# A nanobody at the surface of YigI

One phenylalanine supplied the only aromatic ring in the binding site, among a short helix, a stretch of strand and several aspartates. It belonged to the target, the medium/long-chain acyl-CoA thioesterase YigI from Chrysiogenaceae. The structures, like every change in binding described here, were predicted rather than measured.

The target sequence: MDTAPYLSRIADRQPGANPLMDFLQIEPVKMGPQEVQFCLRSSGDLAQGAGLVGGGILATLADEAMAHLCLFHLGDGKATVTVELTMRYLKPAMPGDTLIGRAFPVKMGRTIMHVEAEVLRERDNECLARSQAVFMAVGK

The starting nanobody: QVQLQESGGGLVQAGGSLRLSCAASGNNFSELYVGWYRQAPGKEREFVAGIFRGSIDYADSVKGRFTISRDNAKNTVYLQMNSLKPEDTAVYYCAALDFEYLRRYWGQGTQVTVSS

Predicted starting complex, target first:
Amino acid sequence: MDTAPYLSRIADRQPGANPLMDFLQIEPVKMGPQEVQFCLRSSGDLAQGAGLVGGGILATLADEAMAHLCLFHLGDGKATVTVELTMRYLKPAMPGDTLIGRAFPVKMGRTIMHVEAEVLRERDNECLARSQAVFMAVGK
Amino acid sequence: QVQLQESGGGLVQAGGSLRLSCAASGNNFSELYVGWYRQAPGKEREFVAGIFRGSIDYADSVKGRFTISRDNAKNTVYLQMNSLKPEDTAVYYCAALDFEYLRRYWGQGTQVTVSS
Repeated sequence: MDTAPYLSRIADRQPGANPLMDFLQIEPVKMGPQEVQFCLRSSGDLAQGAGLVGGGILATLADEAMAHLCLFHLGDGKATVTVELTMRYLKPAMPGDTLIGRAFPVKMGRTIMHVEAEVLRERDNECLARSQAVFMAVGK
Repeated sequence: QVQLQESGGGLVQAGGSLRLSCAASGNNFSELYVGWYRQAPGKEREFVAGIFRGSIDYADSVKGRFTISRDNAKNTVYLQMNSLKPEDTAVYYCAALDFEYLRRYWGQGTQVTVSS
């Protein structure tokens, strides 16, 4: 993966740079080696059968934020894959909420990266979920 | 706030070389994505090369001829342009992207003219 052009396209919010982020309306707020923040403006299309934003949506927001943090740590030509992701859901997210995924490094190796994240409700910064994950560098 | 100043442009014969410099002021130079862009008369500005920490990218039209590099001690990014062709004639701009604030800053540009 050509990391610099990819991250530049994400920063510019260019359509097609990350189709998953386009589909879920996930956008960057800030990116760097010590923190990545992404936001997601939720809608009724993301509601599950009980009318809450699906827990998998929060997990996807956290996973994308942590993956991009890993990309800032990795060198040229490397991509990353999620090896393990754990979510602890603390409070429900409602359609119409804007969610903030914040990712932080825990231990950043050359091949294995331990990261954590939280998902906040933007309007009051209430923590809706916490996450921990392991990522692995792939490529040359 | 990041301010950029390009230098090193000029007139050169086809097949020749030039080295452009982009001096940056401000903090966090090592964390900026710095790129070179160019705009020929009557054309849109196009990407030439970019560098972010150890990650480098080139437009296909310049691969193998141009080399981007960075000197963090001097807060400067260089573009070494070899085997220049008349179609490389353009105003070359340096740009810096600050990922923390999602902002791109531009230099004033430097003219490169490659004669036949």

Residues were numbered sequentially along each chain, without an antibody numbering scheme. Each variant was built from the running best, initially the starting nanobody, and compared with it.

## CDR2 beside the target's Phe72

The swap p.Phe52Ala, in the binder's CDR2 loop, came out behind in the prediction. The original ring had rested against the target's Ala4, Leu7 and Phe72, whereas alanine only grazed Ala4. A methyl group was probably too small to cover this nonpolar patch.

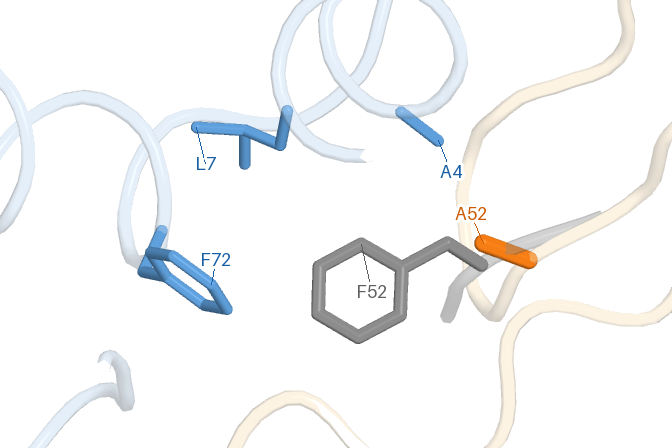
The p.Phe52Ala swap, with the old side chain in gray, the new one in orange and the target's Ala4, Leu7 and Phe72 in blue. These views use one predicted model apiece and draw its polar contacts as dashes; a bond that most other predictions lack is treated as absent in the text.

Pairing p.Phe52Tyr with p.Gly54Pro left the prediction about level. Tyrosine kept the target's Ala4 and Phe72 but lost Leu7, and proline, like glycine, hardly reached Asp76. Elsewhere, the binder's Leu102 gained contact with the target's Met31, while its Ser55 lost a hydrogen bond to the target's Ala4 backbone. Neither swap was kept.

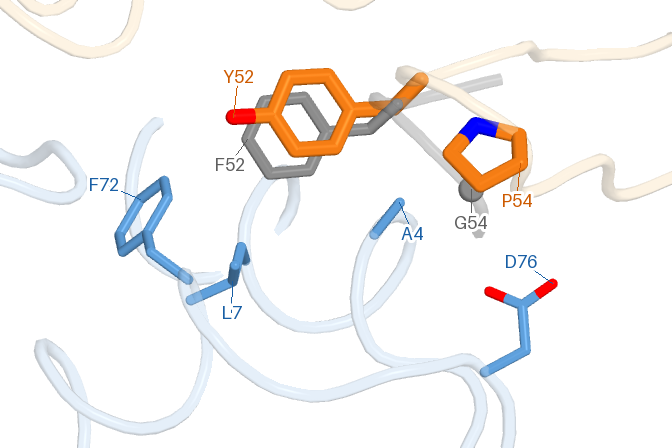
The p.Phe52Tyr and p.Gly54Pro swaps with the target's Ala4, Leu7, Phe72 and Asp76.

Next door, p.Arg53Ser also came out even and was set aside. Arginine had donated a hydrogen bond to the backbone of the target's Phe72, and serine found no lasting partner. That bond apparently contributed little, as often happens where water can take a side chain's place.

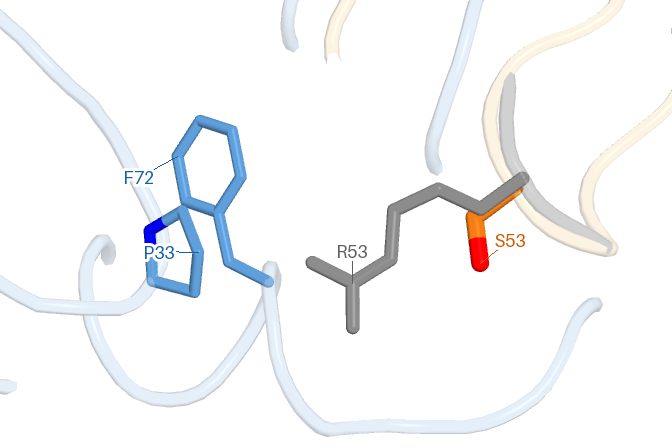
The p.Arg53Ser swap near the target's Pro33 and Phe72.

## CDR3 and CDR1 along the helix and strand

In CDR3, p.Phe99Ile fell far behind in the prediction. The binder's Phe99 had touched the target's helix at Leu7, Ser8 and Ala11, along with Met31 and Phe72, and had formed a hydrogen bond with Met31 from backbone to backbone. The variant could not be placed reliably on the target, so its contacts were unknown. A shorter, branched side chain plausibly failed to span what the flat ring had covered.

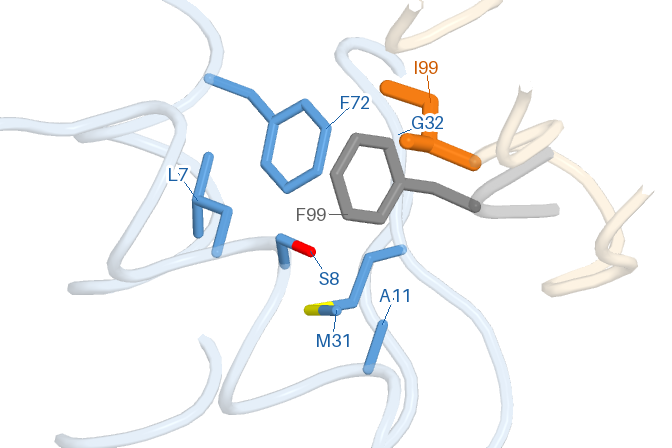
The p.Phe99Ile variant laid onto the earlier design's pose, with the target's Leu7, Ser8, Ala11, Met31 and Phe72.

A variant combining p.Tyr33Trp in CDR1 with p.Glu100Tyr in CDR3 came out behind. The binder's Tyr33 had lain against the target's Ala4 and Ser8, and its Glu100 had formed a salt bridge with the target's Lys30. No dependable arrangement emerged for the new complex. Extra bulk at the helix or the missing charge pair could have been responsible.

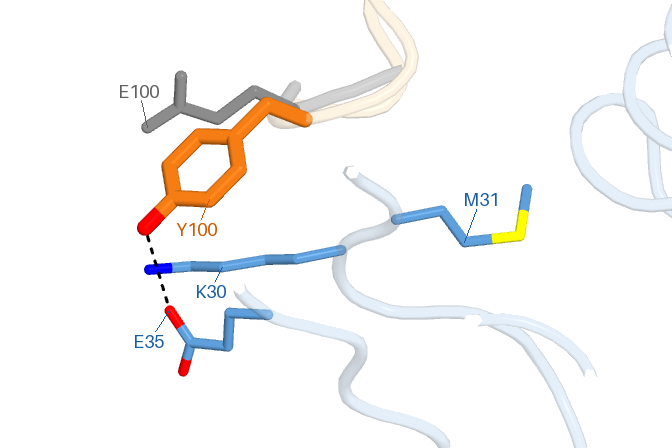
The p.Glu100Tyr swap beside the target's Lys30, Met31 and Glu35.

## Around the target's aspartates

With p.Asp57Tyr in CDR2, the design came out far ahead in the prediction and became the running best. Aspartate had touched the target's Pro5 while holding its negative charge close to another, on the target's Asp2. Tyrosine lay against Asp2, Ala4, Pro5 and Asp76, and formed a hydrogen bond with Asp76.

The swap probably both relieved a repulsion and filled space at the start of the helix. Tyrosine suits such mixed surroundings, offering a ring to nonpolar neighbors and a hydroxyl to a carboxylate. The gain came even though the binder's Ser55 lost its hydrogen bond to the target's Ala4 backbone.

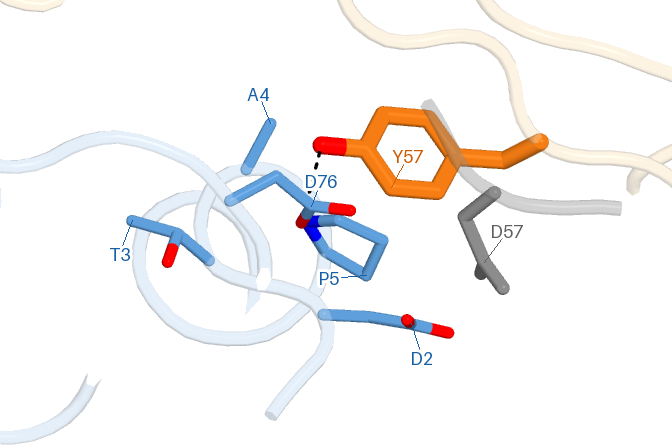
The p.Asp57Tyr swap among the target's Asp2, Ala4, Pro5 and Asp76.

Together, p.Tyr57Phe and the CDR3 swap p.Arg104Tyr landed far behind this new running best. The binder's Arg104 had made a hydrogen bond to the target's Ser8 and a salt bridge to Asp12. The variant lacked both that positive charge and the hydroxyl that had reached the target's Asp76. Its position on the target was uncertain, and either loss could have mattered.

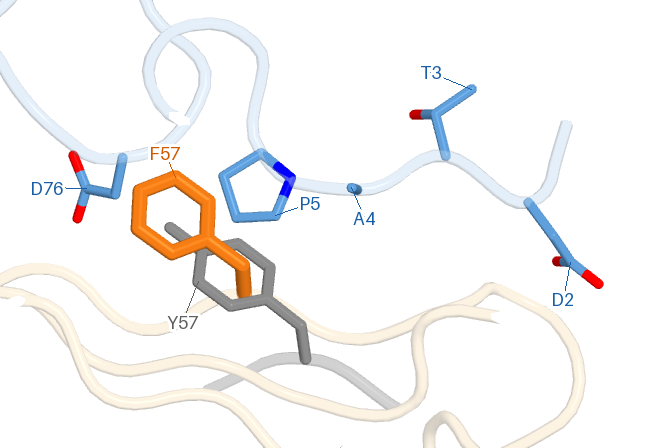
The p.Tyr57Phe swap with the target's Asp2, Ala4, Pro5 and Asp76.

The pair p.Phe52Tyr and p.Arg104Lys also came out far behind. In the running best, the binder's Phe52 leaned only on the target's Ala4, and tyrosine did the same. Lysine preserved the salt bridge with the target's Asp12 but lost the hydrogen bond to Ser8. Arginine's broad guanidinium group can engage separate partners more readily than lysine's single amine.

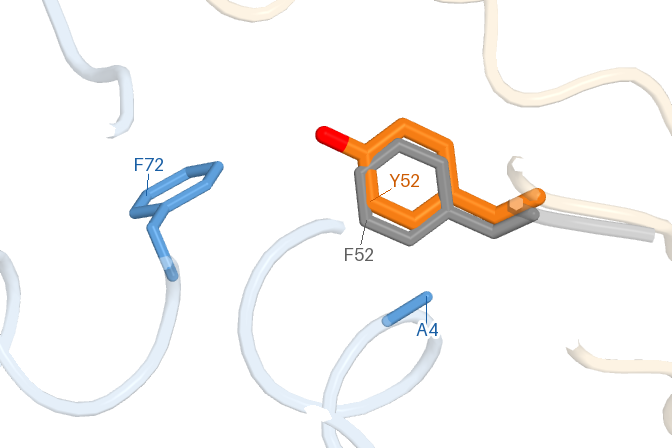
The p.Phe52Tyr swap next to the target's Ala4 and Phe72.

On its own, p.Phe52Tyr was about level in the prediction and was not kept. Both rings contacted the target's Ala4, and the hydroxyl added no new interaction. This pointed to p.Arg104Lys as the likely cause of the preceding drop, suggesting that positive charge alone was insufficient at that position.

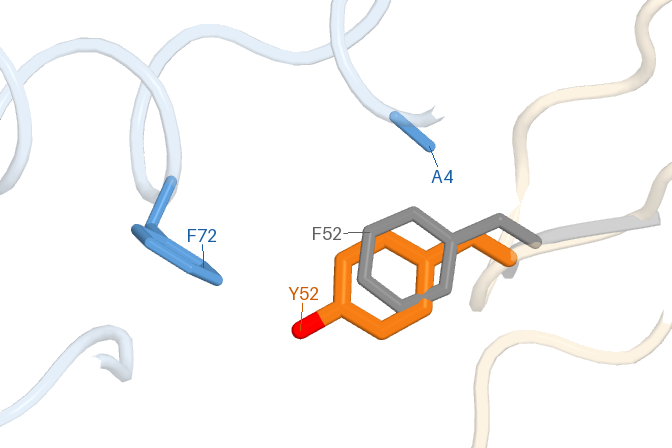
The single p.Phe52Tyr swap with the target's Ala4 and Phe72.

## The binder's rings against the helix

The swap p.Phe99Leu put the design far behind. Leucine still reached the target's Leu7 and Phe72, but lost Ser8, Ala11 and Met31, including the backbone hydrogen bond. New contacts from the binder's Arg53 to the target's Phe72, and from its Leu102 to the target's Lys30, did not compensate. Taken with the isoleucine result, this suggested that the ring's size and shape mattered beyond its greasiness, perhaps by holding the loop against the strand.

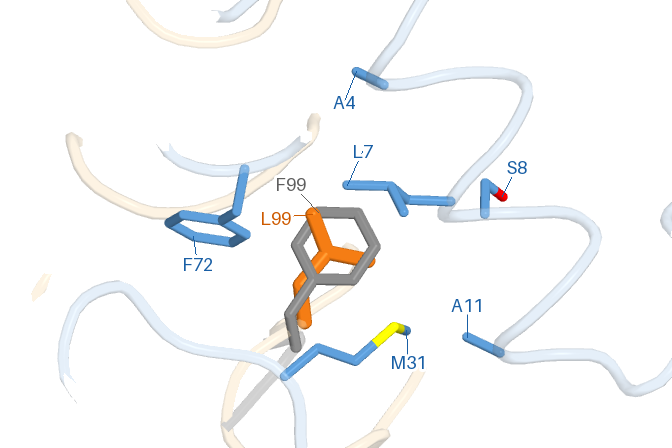
The p.Phe99Leu swap amid the target's Leu7, Ser8, Ala11, Met31 and Phe72.

Back in CDR2, p.Tyr57Met came out far behind in the prediction. Methionine retained the target's Ala4 and Pro5 but gave up Asp2 and Asp76, and the binder's Tyr33 slipped away from the target's Ala4. Since methionine is also uncharged, tyrosine's advantage seemed to involve more than removing aspartate's charge.

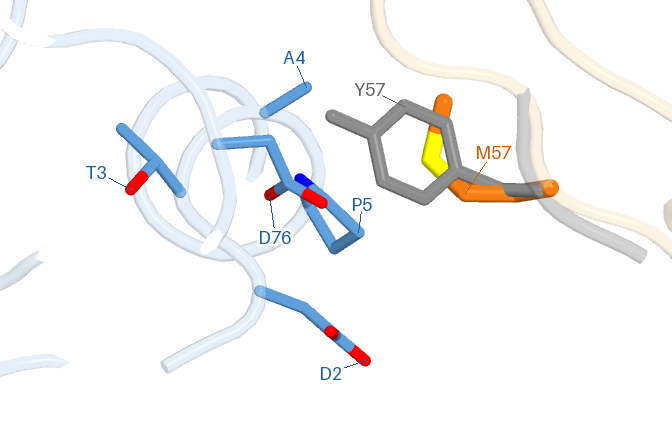
The p.Tyr57Met swap near the target's Asp2, Ala4, Pro5 and Asp76.

A variant carrying p.Tyr33Gln and p.Tyr57Phe finished behind. Glutamine traded ring contacts with the target's Ala4 and Ser8 for a hydrogen bond to Ser8. Phenylalanine, like methionine, held only the target's Ala4 and Pro5. A backbone hydrogen bond between the binder's Glu100 and the target's Met31 also disappeared. The result fitted a role for the Tyr57 hydroxyl, although the two swaps could not be separated.

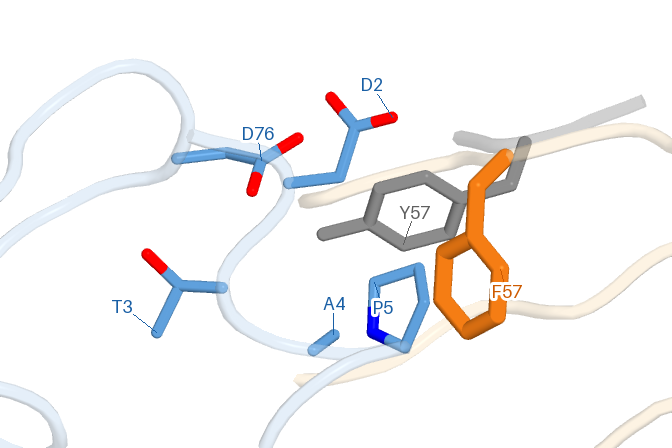
The p.Tyr57Phe swap facing the target's Asp2, Ala4, Pro5 and Asp76.

## CDR3 at the strand, and CDR1

The neighboring CDR3 swaps p.Tyr101Ile and p.Leu102Ile came out ahead in the prediction, and both joined the running best. The binder's Tyr101 had made no persistent contact, and Ile101 only brushed the target's Val29. At position 102, isoleucine kept leucine's contacts with the target's Ala11, Pro28 and Val29 and added Lys30 and Met31.

Isoleucine branches close to the backbone and favors extended conformations, which may have helped the loop lie along the strand, but neither swap was tested alone. Elsewhere, the binder's Ser55 exchanged simple contact with the target's Asp76 for a hydrogen bond. The binder's Glu100 again lost its backbone bond to the target's Met31, so that bond appeared dispensable.

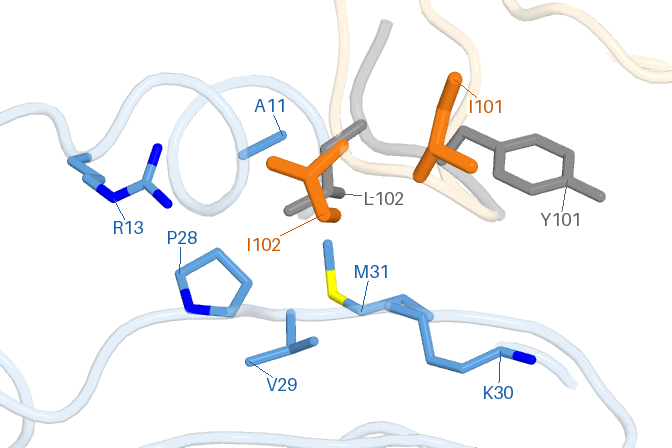
The p.Tyr101Ile and p.Leu102Ile swaps with the target's Ala11, Pro28, Val29, Lys30 and Met31.

Combining p.Tyr33Phe with p.Phe99Ala sent the design far behind. The first swap removed a hydroxyl from the ring beside the target's Ala4 and Ser8, and the second removed the entire ring that bridged its helix, Met31 and Phe72. The modelled complex was too uncertain to read new contacts from. Earlier results at position 99 made alanine the likelier culprit, without clearing the other swap.

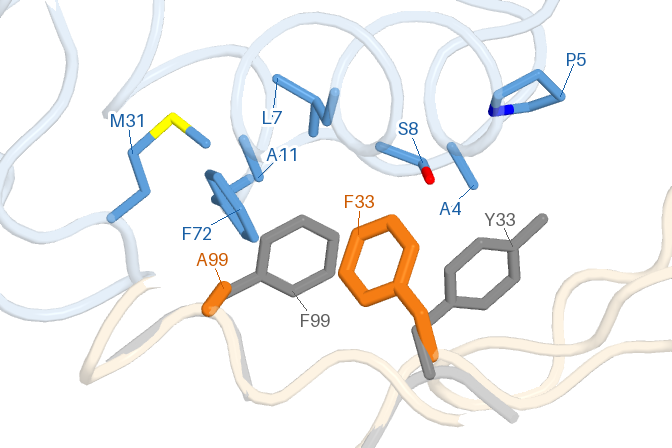
The p.Tyr33Phe and p.Phe99Ala swaps with the target's Ala4, Leu7, Ser8, Ala11, Met31 and Phe72.

In CDR1, p.Glu31Asn came out level and was not carried forward. Neither side chain had a stable contact with the target, which probably explained why removing the charge made so little difference.

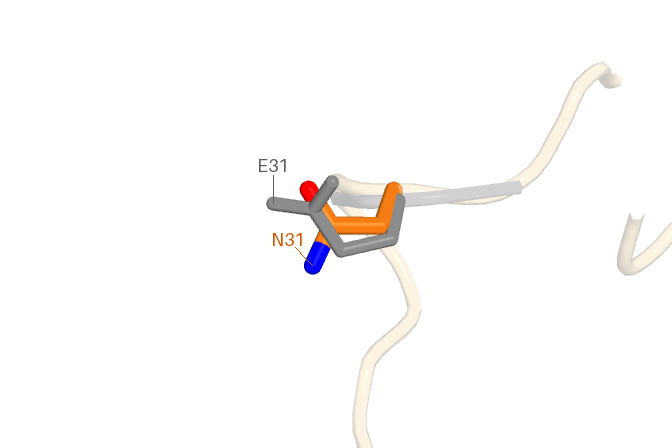
The p.Glu31Asn swap, with no target residue close enough to be drawn.

## What the target wanted from a binder

The best design overall carried p.Asp57Tyr, p.Tyr101Ile and p.Leu102Ile. It came out far ahead of the starting nanobody in the prediction, with a confidently modelled interface.

Its sequence: QVQLQESGGGLVQAGGSLRLSCAASGNNFSELYVGWYRQAPGKEREFVAGIFRGSIYYADSVKGRFTISRDNAKNTVYLQMNSLKPEDTAVYYCAALDFEIIRRYWGQGTQVTVSS

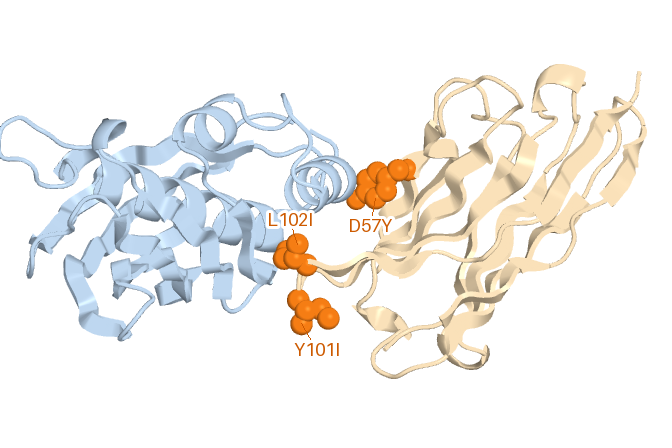
The whole final complex, with the target in pale blue, the binder in pale orange and the side chains that differ from the start as orange spheres.

The predictions favored an interface carried by three binder residues. Phe99 spanned the target's helix, Met31 and Phe72. Tyr57 covered the start of that helix and offered a hydroxyl to the target's Asp76. Arg104, on less direct evidence, served by engaging both the target's Ser8 and Asp12.

Around these, the predictions favored an aromatic ring at binder position 52, either phenylalanine or tyrosine, and isoleucines together at 101 and 102 beside the strand. The binder's Tyr33 and Glu100 looked prudent to keep, though they were changed only in paired swaps, while positions 31, 53 and 54 tolerated what was tried.

The choices to avoid in the binder were smaller aliphatic side chains at 99, alanine at 52, aspartate or methionine at 57, and probably any replacement for Arg104 that, like lysine, kept the charge but lost the reach to the target's Ser8.